# Nanobody substitutions at the surface of a bacterial ChaC protein

The target was the cation transport regulator ChaC from Thermoflavimicrobium dichotomicum, possibly a single domain of the protein. Its binding site combined a helical face (Y141 to V155), strands including S35, L36 and V57, and loops around D59, Q62 and E116 to E118. All structures and binding outcomes below came from computational prediction rather than measurement.

Target sequence: MTLYFAYGSCMHEQDFRDTVPFFERLGRAILYDRSLAFTHWSTSPRRKEPTGAADIVFDPGQIVEGILYRIDEKYLSRLRRREGYPLVYQEETITVEFNGKMVEGVLTYSVVDKSEREFAPSEEYATLILEGGRTELDGAYLQRLQEHIKWLQVVGFRP

Starting nanobody: QVQLQESGGGLVQAGGSLRLSCTTSGLISSIKSLSWFRQAPGEEREFVGAIRWGPGIKDYADSVKGRFTISRDNAKNTFYLQMNSLKTEDTAVYYCAASKTTWKSLNGDFDYWGQGTQVTVSS

The predicted pose of the binder on its target:
């Protein structure tokens, strides 16, 4: 069994089941000294249209909220394919706070070639993130994230 | 308290370049992003570009894309706006603004503003 931290579209349970059909959804976890940013332009056929795709970037004093999953290692190959590993996303081993305790050895993915500019997330992709976090993530976090996404839909880069 | 001071404005011919500076001082550890705005006489203040302090991520208005570049010098607590291929419509007072939040919003207020520096582009 492997612990996995999702902060983007994989927080959306139905969307995640298309990749990992069986998992334990443990709940909200916090990654410190990082912030969520849209540093990759994705043309994946999984989505209706191209989109700015989520990433985690070094950002002292900031946080990323996400969902902690427990998954069987037999599904790691499917998750890697979804992430375009190792060329698009790389694997990281991180520490997250879960239920007031620091949990080490947690798998996550981050963009290999990070753009210096943020890309605009599509409406479809943004919906997966916001709905995926709706019941478990902090309401103020999601409100600020939604505001940032709306900002990027106006000013973010679209190749 | 954070103080912002712009410098580097002046008169330049169209097609030329200028480099603006925004020096930050005071309780600067609270700053998470910096933005450049400009305002021409009789017009509303216009977004030019922004940088998220920690990750160095940059965003620009369409009107300046490819011509303007934001950079930072962490050792000097200074942000720069390199303006190339200047046009007469770039004539304005340029302001830097700082925020305590890393993320932006369409309706976001900025916590700190500089006094502004004049840029005049002659034909």

Residues are numbered sequentially along each chain, without an antibody numbering scheme. Substitutions always refer to the binder. Each design was built on, and compared with, the current lead.

## CDR2 and CDR3 across the site

The first design was P55F+D59G+S105R. In CDR2, P55 had rested against target V57 and D59, and binder D59 lay near the like-charged target E118; in CDR3, S105 touched target E147. The modelled interaction became much weaker. No reliable binding geometry emerged, so the loss could not be traced to any one substitution.

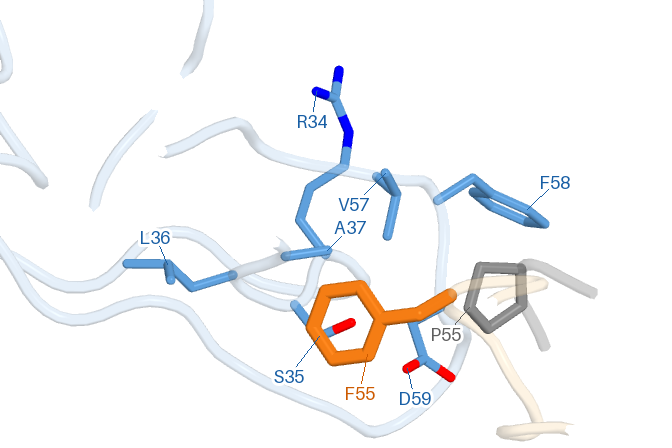
P55F, overlaid on the earlier design's pose near target S35, V57 and D59, with the old side chain gray, the new one orange and target residues blue. Dashes in these pictures mark polar contacts in a single prediction; a bond that most other predictions lack is treated as absent in the text.

T102P+K104M+D109S altered CDR3. T102 had hydrogen-bonded to target D59 and touched Q62, K104 had made backbone hydrogen bonds to target H148 and leaned on W151, and D109 had no lasting contact. The combination was predicted to be harmless but brought no gain, and it was set aside. P102 lost the bond to target D59, while M104 added side-chain contact with H148. These effects may have cancelled.

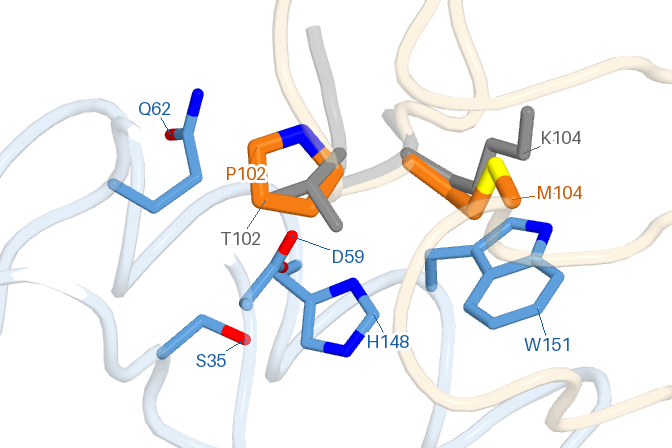
K104M and T102P, with target D59, Q62, H148 and W151.

In K100E+W103F+K104I, the outgoing K100 had no persistent partner and K104 lay at target H148 and W151. W103 had sat among target L36, Y141, R144, L145 and H148, hydrogen-bonding to the L36 backbone. The modelled interaction grew stronger, and this design became the current lead. F103 kept the same neighbors without the hydrogen bond, I104 pressed against both target rings, and E100 grazed target Q62. Binder R52 also gained a hydrogen bond to target H148, and binder D59 a salt bridge to target R117. Nonpolar side chains plausibly suited this largely hydrophobic patch, although no substitution was isolated.

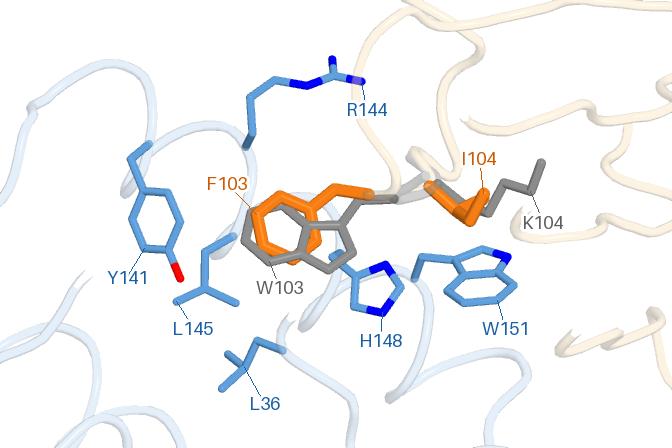
W103F and K104I beside target L36, Y141, R144, L145, H148 and W151.

R52I+D59K+S105H followed. R52 had hydrogen-bonded to target S35, H148 and the L36 backbone and formed a salt bridge with E118. Binder D59 had paired with target R117, while S105 only brushed E147 and W151. The set was predicted to be very harmful, and the nanobody could not be placed with confidence. Isoleucine cannot supply arginine's polar bonds, which was a likely but unseparated cause.

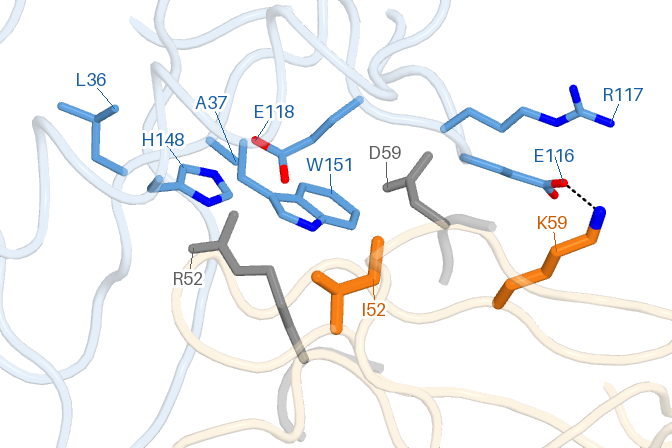
R52I and D59K, with target L36, R117, E118, H148 and W151.

## The strands and the D59 to Q62 loop

T102S removed a methyl group from a residue that touched target S35 and hydrogen-bonded to target D59 and, through its backbone, Q62. This alone strengthened the modelled interaction, and it was carried forward. Serine retained the hydrogen bonds and gave up the S35 contact, suggesting that a smaller hydroxyl-bearing residue fitted more comfortably.

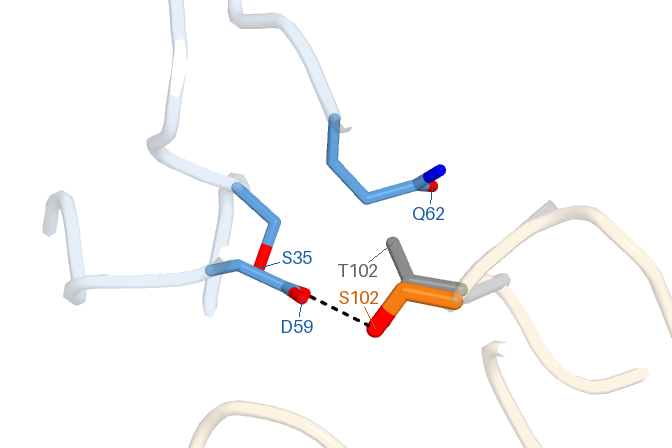
T102S among target S35, D59 and Q62.

P55H replaced the proline lying against target V57 and D59. A much weaker modelled interaction resulted. Histidine kept those contacts and hydrogen-bonded to target S35, but the bonds from binder R52 to target S35 and from binder S102 to target D59 disappeared. The larger ring may have disturbed its neighbors.

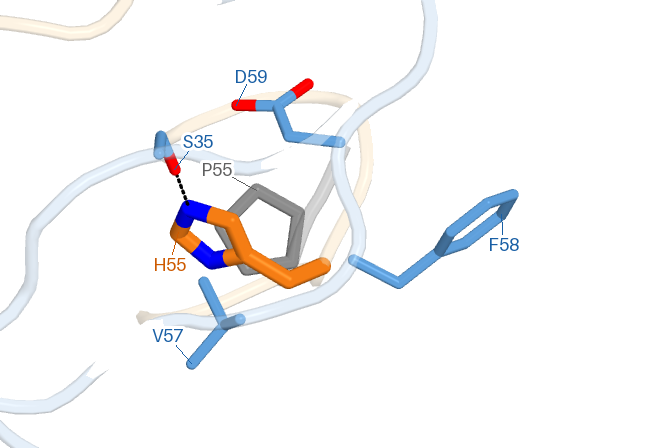
P55H near target S35, V57, F58 and D59.

S102G+F110L changed the serine bonded to target D59 and Q62, together with a phenylalanine that had no regular target contact. The pair was predicted to be harmful. G102 only skimmed Q62, L110 made no lasting contact, and binder R52 lost its bond to target S35. The missing hydroxyl may have contributed, but proline had been tolerated at 102 in another combination, so added flexibility or F110L could also have been responsible.

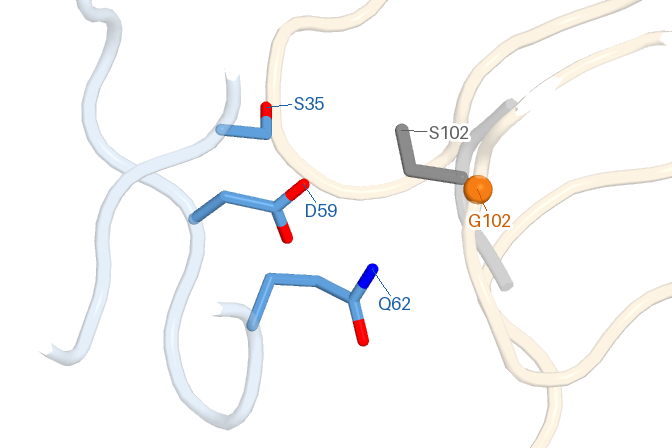
S102G, with target S35, D59 and Q62.

The next design was K32N+G54I+S102K. K32 in CDR1 had touched target Q62, G54 had lain at the fringe of target F58 and D59, and S102 had bonded to D59 and Q62. The modelled interaction weakened sharply, leaving no dependable pose. Larger side chains at 54 and 102 may have crowded this edge, though the cause remained unresolved.

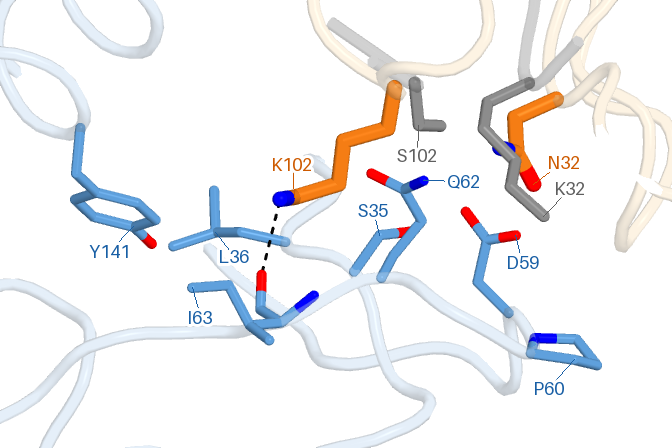
S102K and K32N near target S35, D59, P60 and Q62.

P55V placed a compact, nonpolar residue where proline met target V57 and D59. It was predicted to be harmful, though less so than histidine. Valine preserved the local contacts, yet the same bonds from binder R52 and S102 were lost. Taken together, the two single substitutions suggested that proline's constrained backbone helped align the surrounding residues.

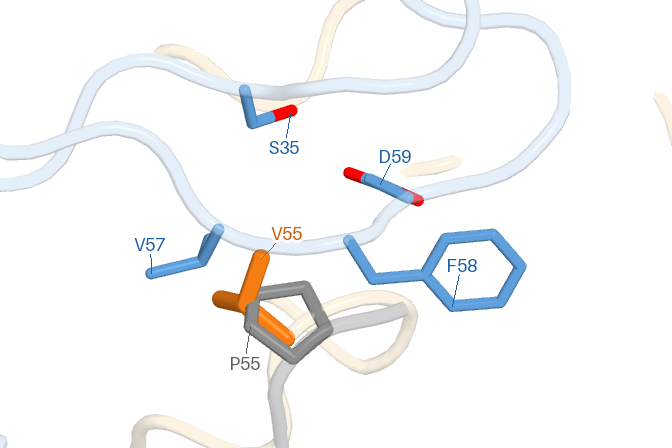
P55V beside target S35, V57, F58 and D59.

## The helical face and the margins of the site

I104Y exchanged the isoleucine against target H148 and W151 for an aromatic residue. The modelled interaction got weaker. Tyrosine still contacted both rings, and backbone hydrogen bonds were gained from it to H148 and from binder K58 to target E116. However, binder R52 no longer nestled against H148, perhaps because of tyrosine's bulk.

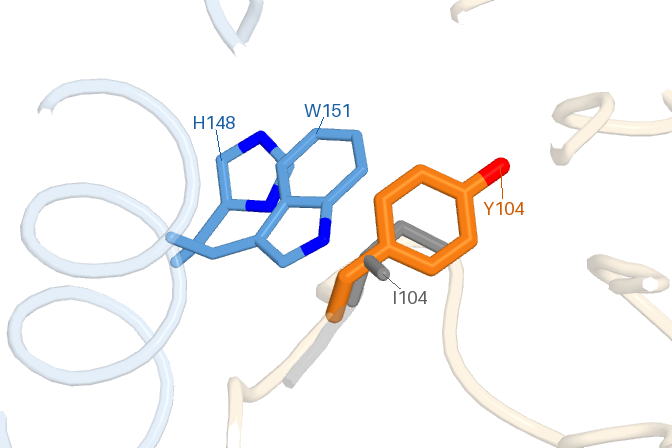
I104Y against target H148 and W151.

S99N modified a residue in only glancing contact with target R144. It was predicted to be harmless, with no benefit, and was not retained. Asparagine remained just as peripheral.

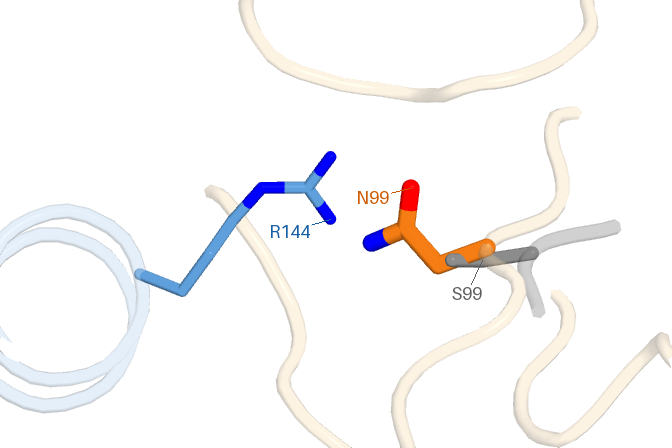
S99N near target R144.

I57Q+K58D+S102H spanned CDR2 and CDR3. I57 had lain against target R117 and E118, K58 had brushed E116 and R117, and S102 had bonded to target D59 and Q62. The modelled interaction became far weaker. Q57 hydrogen-bonded to target E116, D58 lost contact, and H102 bonded to the target L36 backbone instead of its former partners. Binder R52 lost its hydrogen bonds to S35, L36 and H148, possibly displaced by histidine. A new salt bridge from binder K32 to target D59 evidently did not compensate.

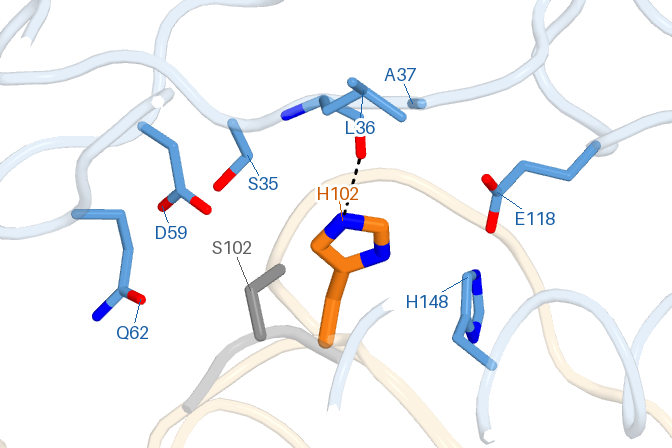
S102H, with target S35, L36, D59, Q62, E118 and H148.

I28T changed a CDR1 residue with no sustained target contact. The modelled interaction was essentially unchanged, and the current lead stood. Threonine likewise stayed clear of the target.

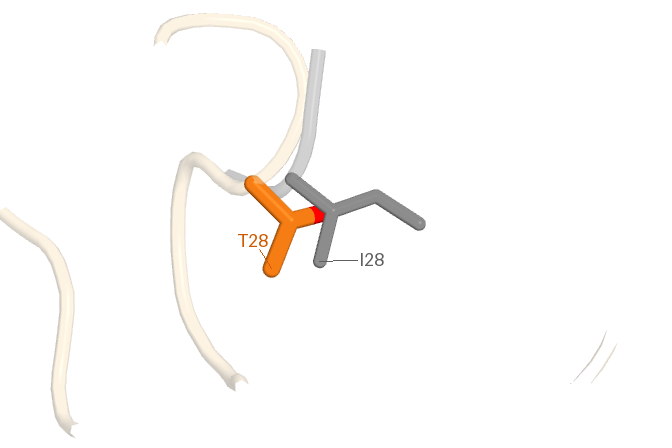
I28T, with no target residue close enough to be drawn.

S99D+I104T involved the serine at the edge of target R144 and the isoleucine against H148 and W151. Together they were predicted to be strongly harmful. D99 formed a salt bridge with R144, but T104 lost side-chain contact with H148 while keeping backbone bonds to it. Reduced nonpolar coverage was a plausible cause, although an effect of D99 could not be excluded.

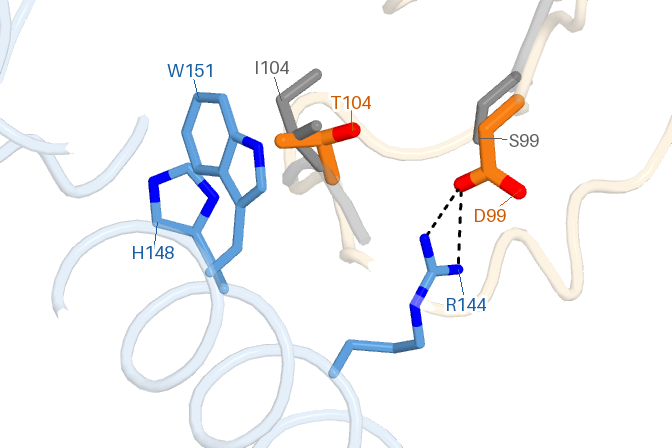
I104T and S99D, with target R144, H148 and W151.

T101D+D109S moved a negative charge within CDR3. T101 had touched target R144, and D109 by now lay near the like-charged target E147. The pair was predicted to be helpful and was kept. D101 formed a salt bridge with R144, S109 hydrogen-bonded to E147, and binder F110 gained contact with E147. Better charge matching probably explained the gain, though neither substitution was tested alone.

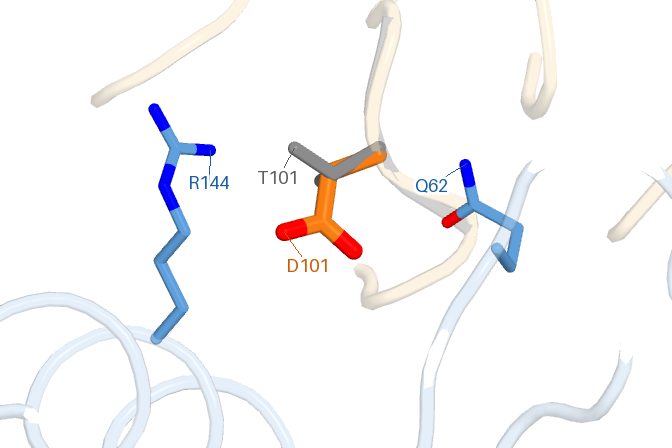
T101D beside target Q62 and R144.

## The resulting interface

The best design carried K100E+T101D+T102S+W103F+K104I+D109S, all in CDR3. Its modelled interaction was much stronger than that of the starting nanobody, and its interface was predicted with confidence.

Final nanobody: QVQLQESGGGLVQAGGSLRLSCTTSGLISSIKSLSWFRQAPGEEREFVGAIRWGPGIKDYADSVKGRFTISRDNAKNTFYLQMNSLKTEDTAVYYCAASEDSFISLNGSFDYWGQGTQVTVSS

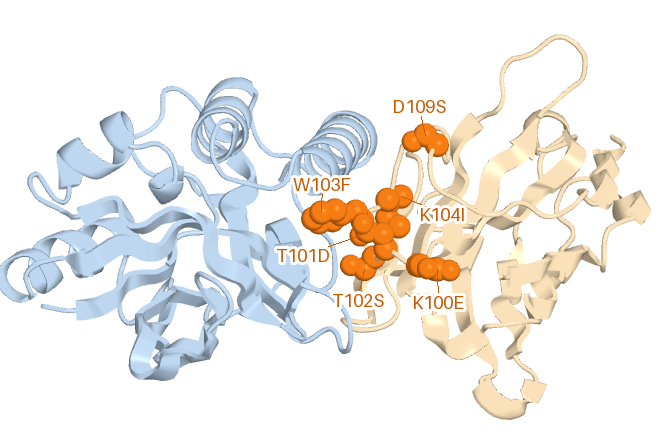
The final complex, with the target pale blue, the binder pale orange and side chains that differ from the start as orange spheres.

The predictions favored a nonpolar center on the helical face: an aromatic residue at binder 103 among target L36, Y141 and L145, and a medium-sized aliphatic residue at 104 against H148 and W151. Binder F47 and L106, never varied, also covered target W151. Around this center, they favored arginine at 52 for target S35, L36, E118 and H148, proline at 55 against V57, and serine at 102 for D59 and Q62. An acid at 101 facing target R144, combined with a neutral polar residue at 109 facing E147, completed the preferred pattern.

The predictions argued against replacing binder P55 or placing tyrosine at 104. Less directly, because other substitutions accompanied them, they disfavored losing R52, large side chains at 102 and threonine at 104. A new hydrogen bond or salt bridge was not enough to strengthen the modelled interaction when established contacts were lost around it.